The target was a DUF7666 domain-containing protein from Lightbulbvirus. Its binding site consisted largely of loops and strands, with aromatic side chains beside a group of acidic ones.

Target sequence: MKVGYKSTSIEGKCLKNTYEVGKEYIVDKKEVIREISTLGASPVEDKSLRVHSEEVIHYCDNFSDCQNWAKPKYHTRFFEIQVLGRFKNELTKSGTTHIKILKELSESDIKSLKEKALENAVDTILGLKKLRKLQKAFPNLIVGGSISLFLQGVKLGRLTARDRDPSDFDLISPYWINLEDVGAELLDSKNSGNSFNETYTYEGIKLDLAISNTSKFSIVEHNGHKYKVNSIFEILGHKISYATQKNGHKHRKDIMEIIGIKTENK

Starting nanobody (VHH): EVQLVESGGGVVQPGGSLRLSCAASGFTFSDFSMAWYRQAAGIERELIASIRKSGRANIVDSVKGRFTISRDNSENTMYLQMNSLRAEDTGLYYCARYDVSKGDYEYWGQGTLVTVSS

Modelled complex:
Amino acid sequence: MKVGYKSTSIEGKCLKNTYEVGKEYIVDKKEVIREISTLGASPVEDKSLRVHSEEVIHYCDNFSDCQNWAKPKYHTRFFEIQVLGRFKNELTKSGTTHIKILKELSESDIKSLKEKALENAVDTILGLKKLRKLQKAFPNLIVGGSISLFLQGVKLGRLTARDRDPSDFDLISPYWINLEDVGAELLDSKNSGNSFNETYTYEGIKLDLAISNTSKFSIVEHNGHKYKVNSIFEILGHKISYATQKNGHKHRKDIMEIIGIKTENK
Amino acid sequence: EVQLVESGGGVVQPGGSLRLSCAASGFTFSDFSMAWYRQAAGIERELIASIRKSGRANIVDSVKGRFTISRDNSENTMYLQMNSLRAEDTGLYYCARYDVSKGDYEYWGQGTLVTVSS
Repeated sequence: MKVGYKSTSIEGKCLKNTYEVGKEYIVDKKEVIREISTLGASPVEDKSLRVHSEEVIHYCDNFSDCQNWAKPKYHTRFFEIQVLGRFKNELTKSGTTHIKILKELSESDIKSLKEKALENAVDTILGLKKLRKLQKAFPNLIVGGSISLFLQGVKLGRLTARDRDPSDFDLISPYWINLEDVGAELLDSKNSGNSFNETYTYEGIKLDLAISNTSKFSIVEHNGHKYKVNSIFEILGHKISYATQKNGHKHRKDIMEIIGIKTENK
Repeated sequence: EVQLVESGGGVVQPGGSLRLSCAASGFTFSDFSMAWYRQAAGIERELIASIRKSGRANIVDSVKGRFTISRDNSENTMYLQMNSLRAEDTGLYYCARYDVSKGDYEYWGQGTLVTVSS
């Protein structure tokens, strides 16, 4: 089922139509009736449609785009719709020949959609789809560092204020793997003592791969996806150990963020 | 069936040299990256060096400058040249084939023993 979003005035009006829940709307009745009688109502992509024309009913694939197109801002009603006809998707606006109005969005529905959109934006900034691709290709690959903390529910209140890029992946594997096999580019191999480390770039993300057969992991779920992550207790243990060393102030800050102690009690 | 057979281990005095070989069969050797691992008594197996199918190598810092990894695709063989050997280099040396298609599985041989003693 193909779903979209549409806005109207407080009267339910947008251009030529007044929209009501449960009703269907069609741009070219003769053509759509012929299509329904032959094949039934079914969404079919048609790149020849002109979205910025009267040959379509406008909708948005994303609620945020729908809200950005809406005017006036506080006298607008929003609906979830079903696309039933020929359609064409463009960046922020789409068009179709046939829709059904499924439900009017409540304030609670809108709040939920905005929260999910924010979560999706954060996941995109952190590159979580790319991380899932890597862990699918390498099932024993563990993510550590800031991404591991985020996936385990630790709030990263100063993510952008720290000296490191929050989108970098700190990866751990129990055995040697070559990330070039999935399209990453090897940048550097810098080892210390018995450590074995390689740095890659992968679809715009820096990957720091460490080979360690002693790392512990947890499986966590975030937005319906499972991730293999370095244990928060192992991460915390390392931060505590380094916090007592010379130049350990960065690790002490990380410990405060992990356990949720605020620097400002207000 | 994939087979990896190590050879070239033995007893040597500190400062000596050995050349380990890993003969490969049962697969197209030139298509795979390879690695050397070392296991000392009572210790888990550790990665020493890797070599990509392109010939690009990576080696742990503790043996860098003393050990060199190489491959000869025409002979289906990987090598580990070990110079300036030390007592801490004593152990069982394994070669391993990297296999991205299995995600986490390595084929490796039976090992060849290197003993560095005065």

All structures and binding outcomes were computed, not measured. Residues are numbered sequentially along each chain, without an antibody numbering scheme, and all edits were made in the binder.

## Mutant 1: S54D/D104E

Ser54 in CDR2 had no stable target contact, while Asp104 in CDR3 hydrogen-bonded to target Asn140 and lay against Tyr175. Predicted binding by S54D/D104E surpassed that of the start, making it the incumbent, the best design so far. Glu104 kept the hydrogen bond, Asp54 remained unengaged, and binder Arg56 gained a salt bridge to target Glu180. The benefit may have been indirect.

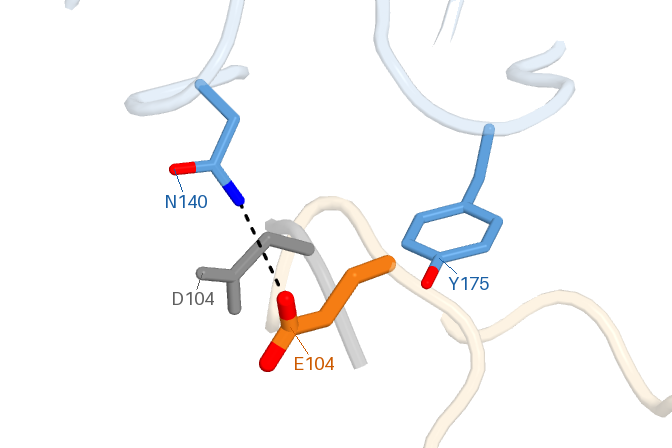
D104E near target Asn140 and Tyr175, with the old side chain gray, the new one orange and target residues blue. Only one of the repeated predictions is pictured each time, with dashes for its possible hydrogen bonds; a bond that most other predictions lack is treated as absent in the text.

## Mutant 2: G103Y/Y105W

In CDR3, Gly103 grazed target Phe138 and Ile177, and Tyr105 had no lasting contact. With G103Y/Y105W, predicted binding diminished sharply. No reliable pose emerged, though the added bulk may have distorted the loop.

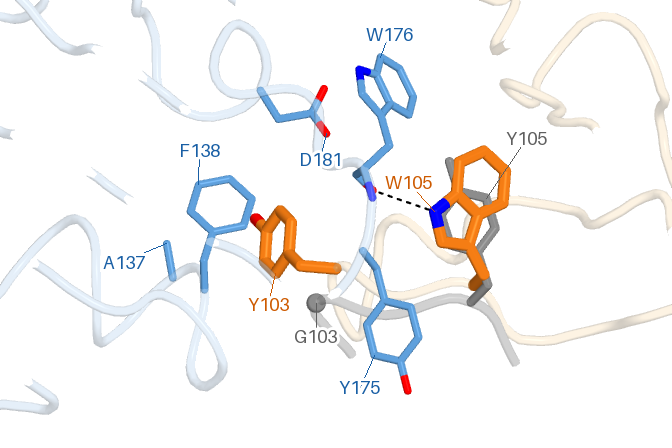
G103Y/Y105W near target Phe138, Tyr175 and Trp176.

## Mutant 3: R52N/Y105L

Arg52 in CDR2 rested on target Trp176, hydrogen-bonded to Asn178 and Tyr200, and formed salt bridges with Glu180 and Glu198. R52N/Y105L, modelled in the incumbent, seemed highly unfavorable to binding. The pose was uncertain, but a short, neutral asparagine probably could not span both glutamates.

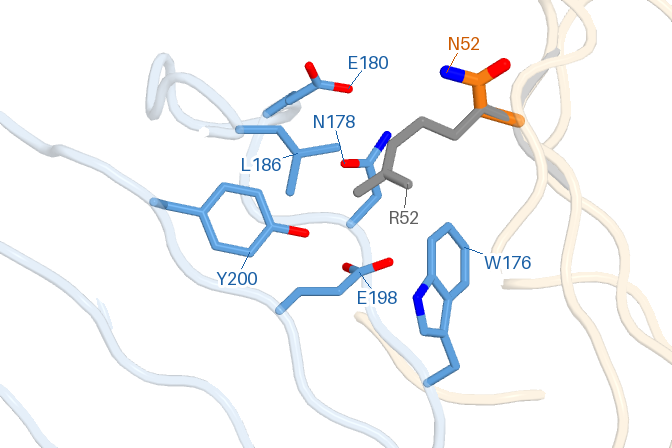
R52N laid onto the earlier pose, with target Trp176, Glu180 and Glu198.

## Mutant 4: I59Y/Y105K

Ile59 in CDR2 bonded through its backbone to target Asn191, whereas binder Tyr105 was unengaged. I59Y/Y105K produced much weaker predicted binding. No dependable complex resulted, and the earlier contacts did not explain why.

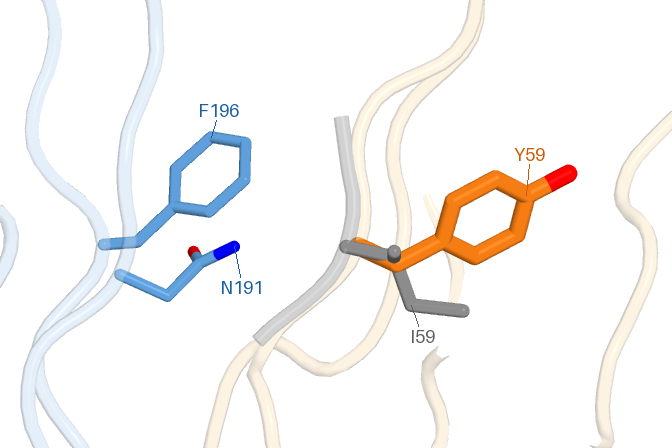
I59Y near target Asn191 and Phe196.

## Mutant 5: N58W/I59N

Asn58, beside Ile59 in CDR2, touched target Ser189 and Phe196 and hydrogen-bonded to Asn191 and Glu198. For N58W/I59N, predicted binding deteriorated greatly relative to the incumbent. The binder could not be placed reliably; tryptophan may have been too large for this partly polar site.

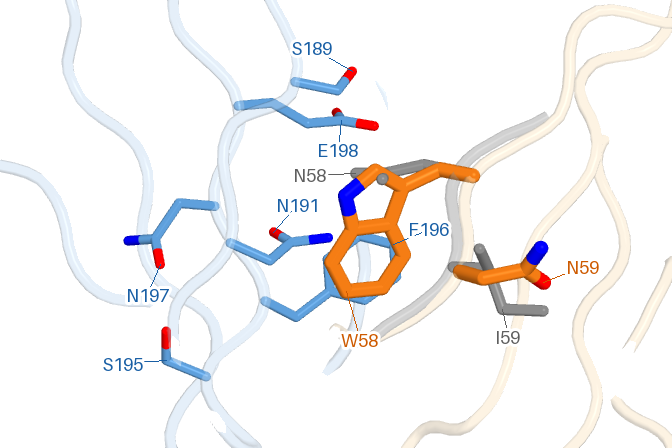
N58W/I59N laid onto the earlier pose, with target Asn191, Phe196 and Glu198.

## Mutant 6: N58V/I59V

The same two residues, both bonded to target Asn191, became valines. Predicted binding by N58V/I59V trailed that of the incumbent. Val59 retained the backbone bond, but Val58 only touched target Phe196. Losing the asparagine's hydrogen bonds was the likely cost.

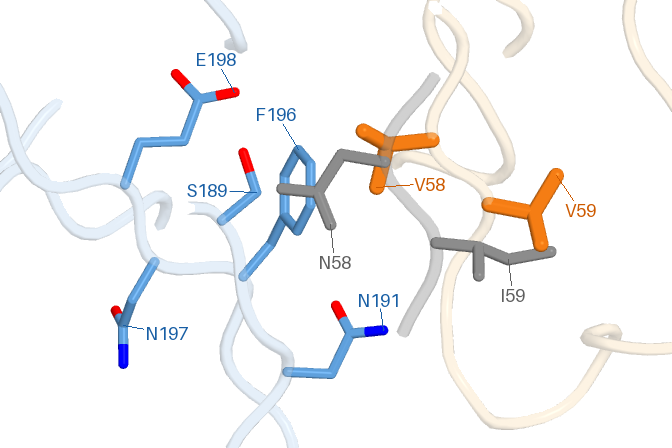
N58V/I59V near target Asn191, Phe196 and Glu198.

## Mutant 7: Y98V/Y105K

Tyr98 in CDR3 lay along target Trp176, Ile177 and Asn178, hydrogen-bonding to Asp181 and the Asn178 backbone. With Y98V/Y105K, predicted binding was enhanced, and both edits were kept. Val98 settled against target Tyr175 and Ile177, suggesting that a compact hydrophobic group sufficed. Lys105 found no steady partner, and its acceptance here pointed to I59Y as the likelier liability in mutant 4.

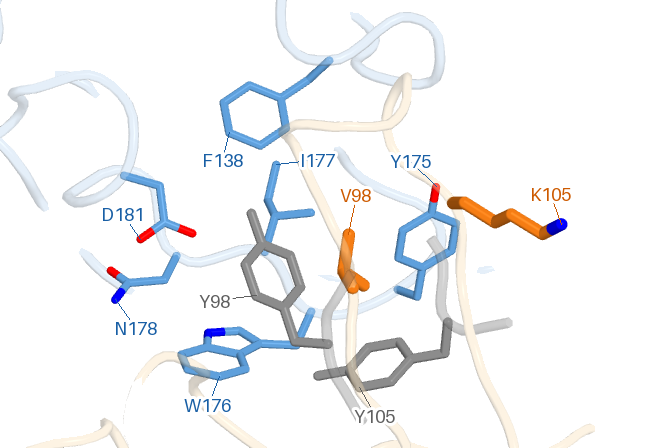
Y98V/Y105K near target Tyr175, Ile177 and Asp181.

## Mutant 8: S50M/V100L

Ser50 in CDR2 touched target Trp176 and Phe196, and Val100 in CDR3 touched target Phe138. S50M/V100L appeared strongly unfavorable to computed binding. No trustworthy pose was found, and either larger side chain could have crowded these rings.

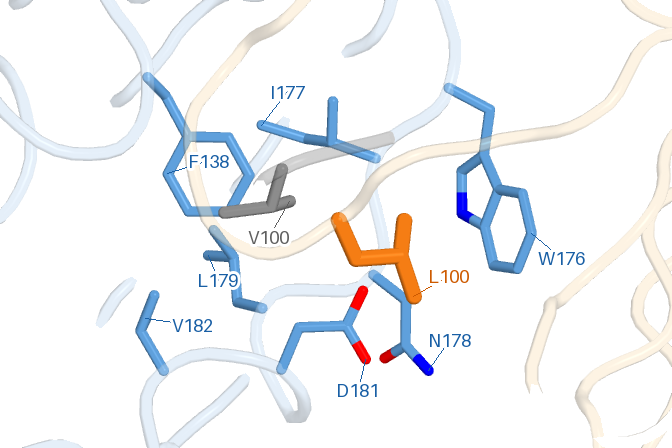
V100L laid onto the earlier pose, with target Phe138, Ile177 and Asp181.

## Mutant 9: S33R/E106R

Ser33 in CDR1 contacted target Trp176 and hydrogen-bonded to Asn178, while Glu106 in CDR3 leaned on target Tyr175. S33R/E106R gave far weaker predicted binding. The complex was poorly defined, leaving both bulk and added positive charge as possible causes.

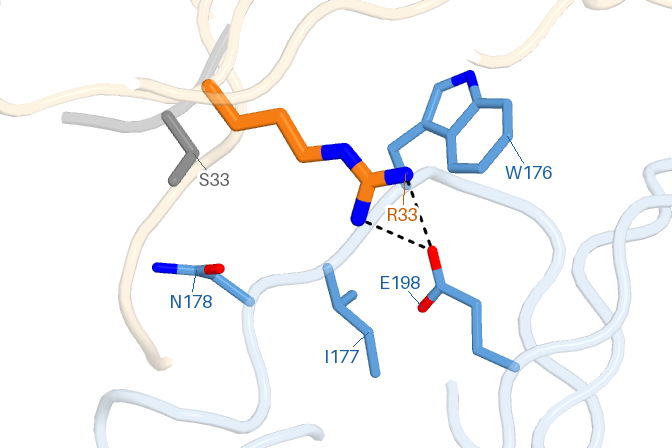
S33R near target Trp176, Asn178 and Glu198.

## Mutant 10: R52K/N58S

Binder Arg52 and Asn58 both reached target Glu198 within their wider polar networks. Relative to the incumbent, predicted binding by R52K/N58S deteriorated severely, with no settled pose. Lysine preserved the charge, so arginine's branched hydrogen-bonding group, asparagine's reach, or both probably mattered.

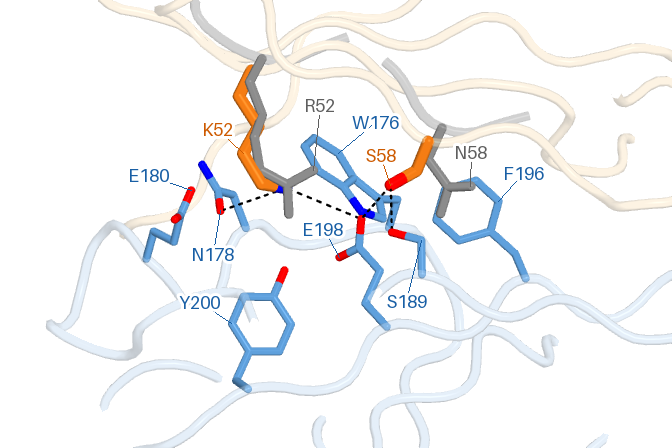
R52K/N58S near target Glu180, Phe196, Glu198 and Tyr200.

## Mutant 11: S33F/E106R

Binder Ser33 and Glu106, which touched target Trp176 and Tyr175 respectively, were replaced again. Predicted binding by S33F/E106R fell far behind that of the incumbent, and its placement was doubtful. Crowding at position 33 was plausible, but E106R, shared with mutant 9, could explain both results.

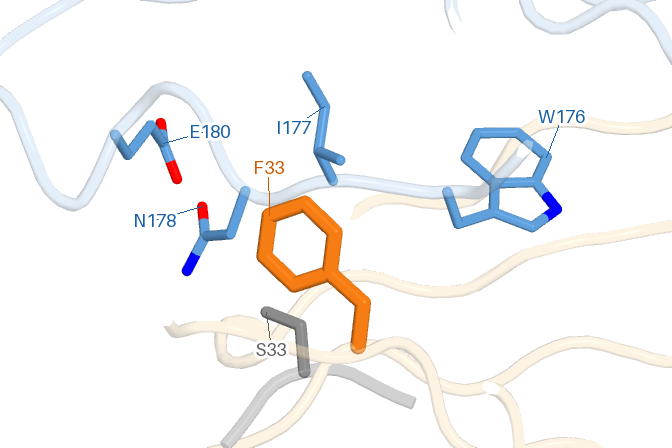
S33F near target Trp176, Ile177 and Asn178.

## Mutant 12: R52V/E104L

Binder Arg52 bridged the two target glutamates, and Glu104 in CDR3 now lay against target Phe138, Pro139 and Asn140, bonding to the Asn140 backbone. With R52V/E104L, modelled binding diminished greatly. No credible pose remained, plausibly because neither hydrocarbon side chain could supply those polar bonds.

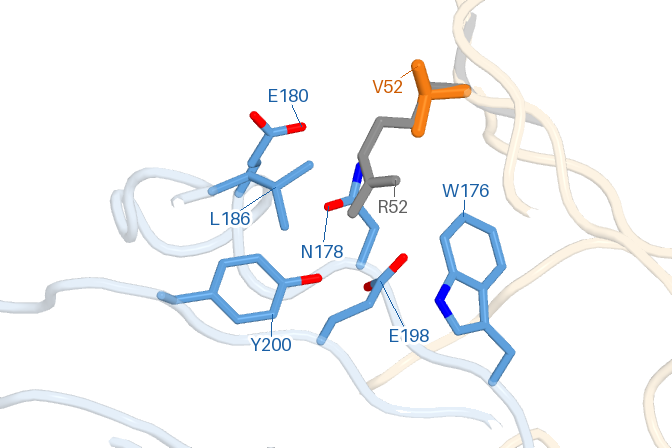
R52V laid onto the earlier pose, with target Trp176, Glu180 and Glu198.

## Mutant 13: S33D/E104G

Binder Ser33 hydrogen-bonded to target Asn178, and binder Glu104 to target Asn140. S33D/E104G seemed favorable to predicted binding and became the incumbent. Asp33 kept the serine's contacts and also packed against target Asn178, despite the like charge of Asp181 nearby. Binder Lys53 gained a salt bridge to that aspartate, perhaps offsetting the repulsion, and the Gly104 backbone bonded to target Tyr175. Neither edit could be credited alone.

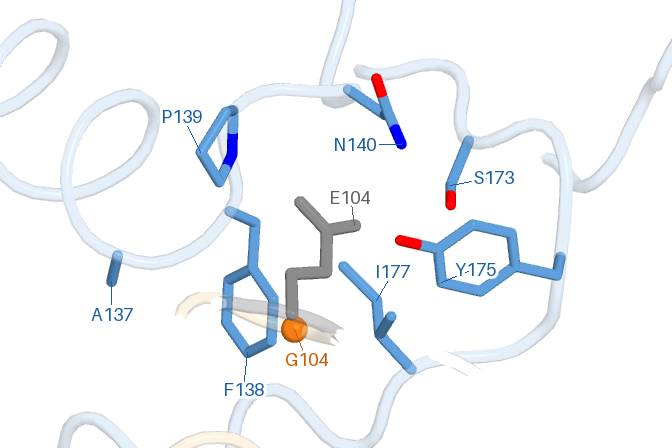
E104G near target Phe138, Asn140 and Tyr175.

## Mutant 14: S50A/R52I

Binder Ser50 and Arg52 both rested on target Trp176. S50A/R52I yielded much weaker expected binding and an unresolved pose. Losing the arginine's salt bridges was a likelier cause than losing the serine hydroxyl, although the two were not separated.

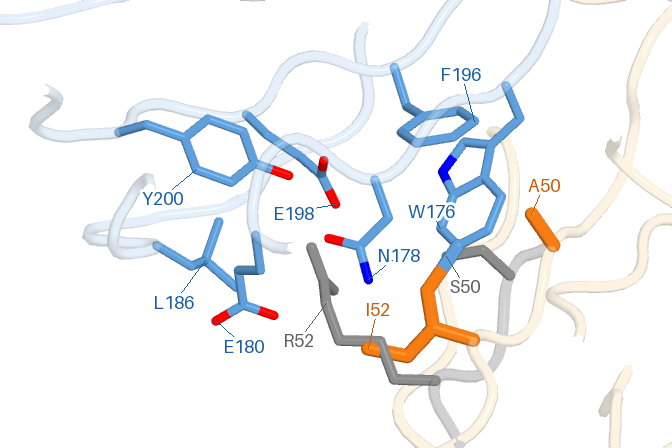
S50A/R52I near target Trp176, Glu180, Phe196 and Glu198.

## Mutant 15: D33M/I51M

Binder Asp33 engaged target Trp176 and Asn178, while Ile51 in CDR2 only brushed that tryptophan. For D33M/I51M, predicted binding deteriorated steeply. Met33 kept the packing without the hydrogen bond, and Met51 made no stable contact. The pose shifted, and binder Arg45 lost its backbone bond to target Asn213. A longer residue 33 or altered CDR2 packing may have displaced the binder.

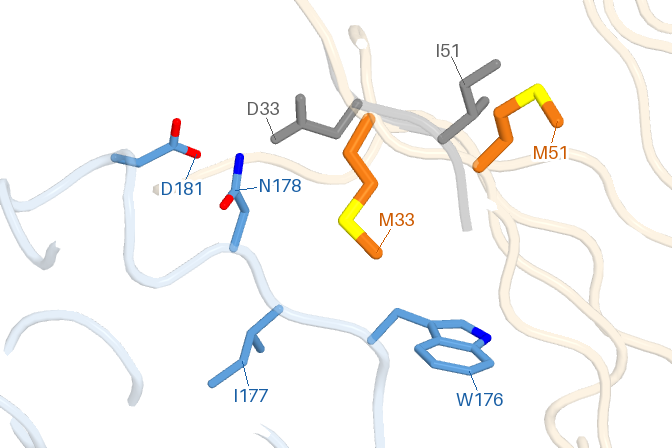
D33M/I51M near target Trp176, Asn178 and Asp181.

## Mutant 16: S50R/I51E

Binder Ser50 sat against target Trp176 and Phe196, with binder Ile51 at the fringe of the interface. Predicted binding by S50R/I51E trailed that of the incumbent by a wide margin. Arg50 gained a salt bridge to target Glu198 and a bond to the Ile177 backbone, while Glu51 had no steady partner. However, binder Asp33 lost its packing on target Trp176, and binder Arg45 its bond to target Asn213. The new bonds apparently did not repay the disturbance.

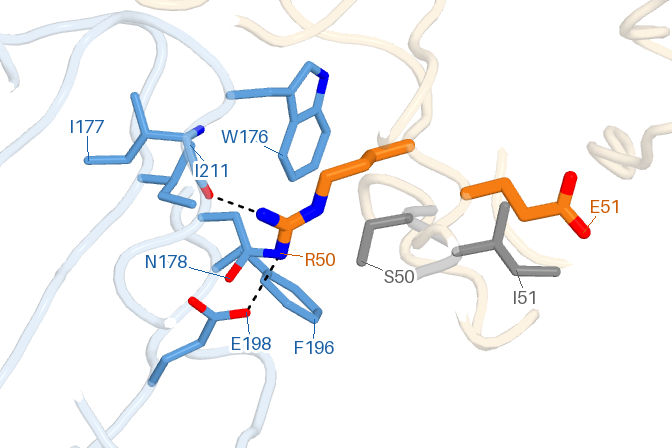
S50R/I51E near target Trp176, Ile177 and Glu198.

## Final design and target preferences

Mutant 13 ranked best overall, carrying S33D/S54D/Y98V/D104G/Y105K relative to the start. Its predicted binding was far better than the start's, and its interface was modelled with confidence.

Final sequence: EVQLVESGGGVVQPGGSLRLSCAASGFTFSDFDMAWYRQAAGIERELIASIRKDGRANIVDSVKGRFTISRDNSENTMYLQMNSLRAEDTGLYYCARVDVSKGGKEYWGQGTLVTVSS

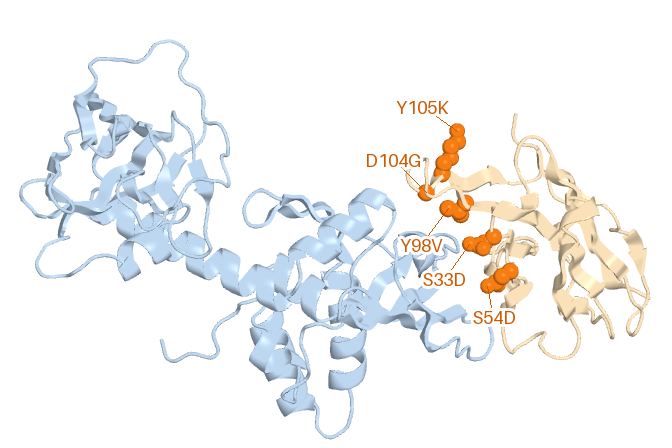
The final complex, with the target pale blue, the binder pale orange and side chains that differ from the start as orange spheres.

The predictions favored a binder that surrounded target Trp176 and Phe196 while satisfying the polar groups nearby. In CDR2, this meant Arg52 to span target Glu180 and Glu198, Asn58 to hydrogen-bond to target Asn191, and a small residue at 50. Binder Lys53 and Arg56 added salt bridges. Framework Tyr37, Arg45, Leu47 and Val60 to Ser62 supplied packing and hydrogen bonds but were never varied.

Elsewhere, the predictions favored a short hydrogen-bonding residue at binder position 33 and compact CDR3 residues, with valine at 98 and 100 and glycine at 104. They disfavored mutants that replaced Arg52 or Asn58, placed bulky side chains at 33, 50, 59 or 103, or reversed the charge at 106. Because every edit came in a pair, these preferences for single positions remain inferences.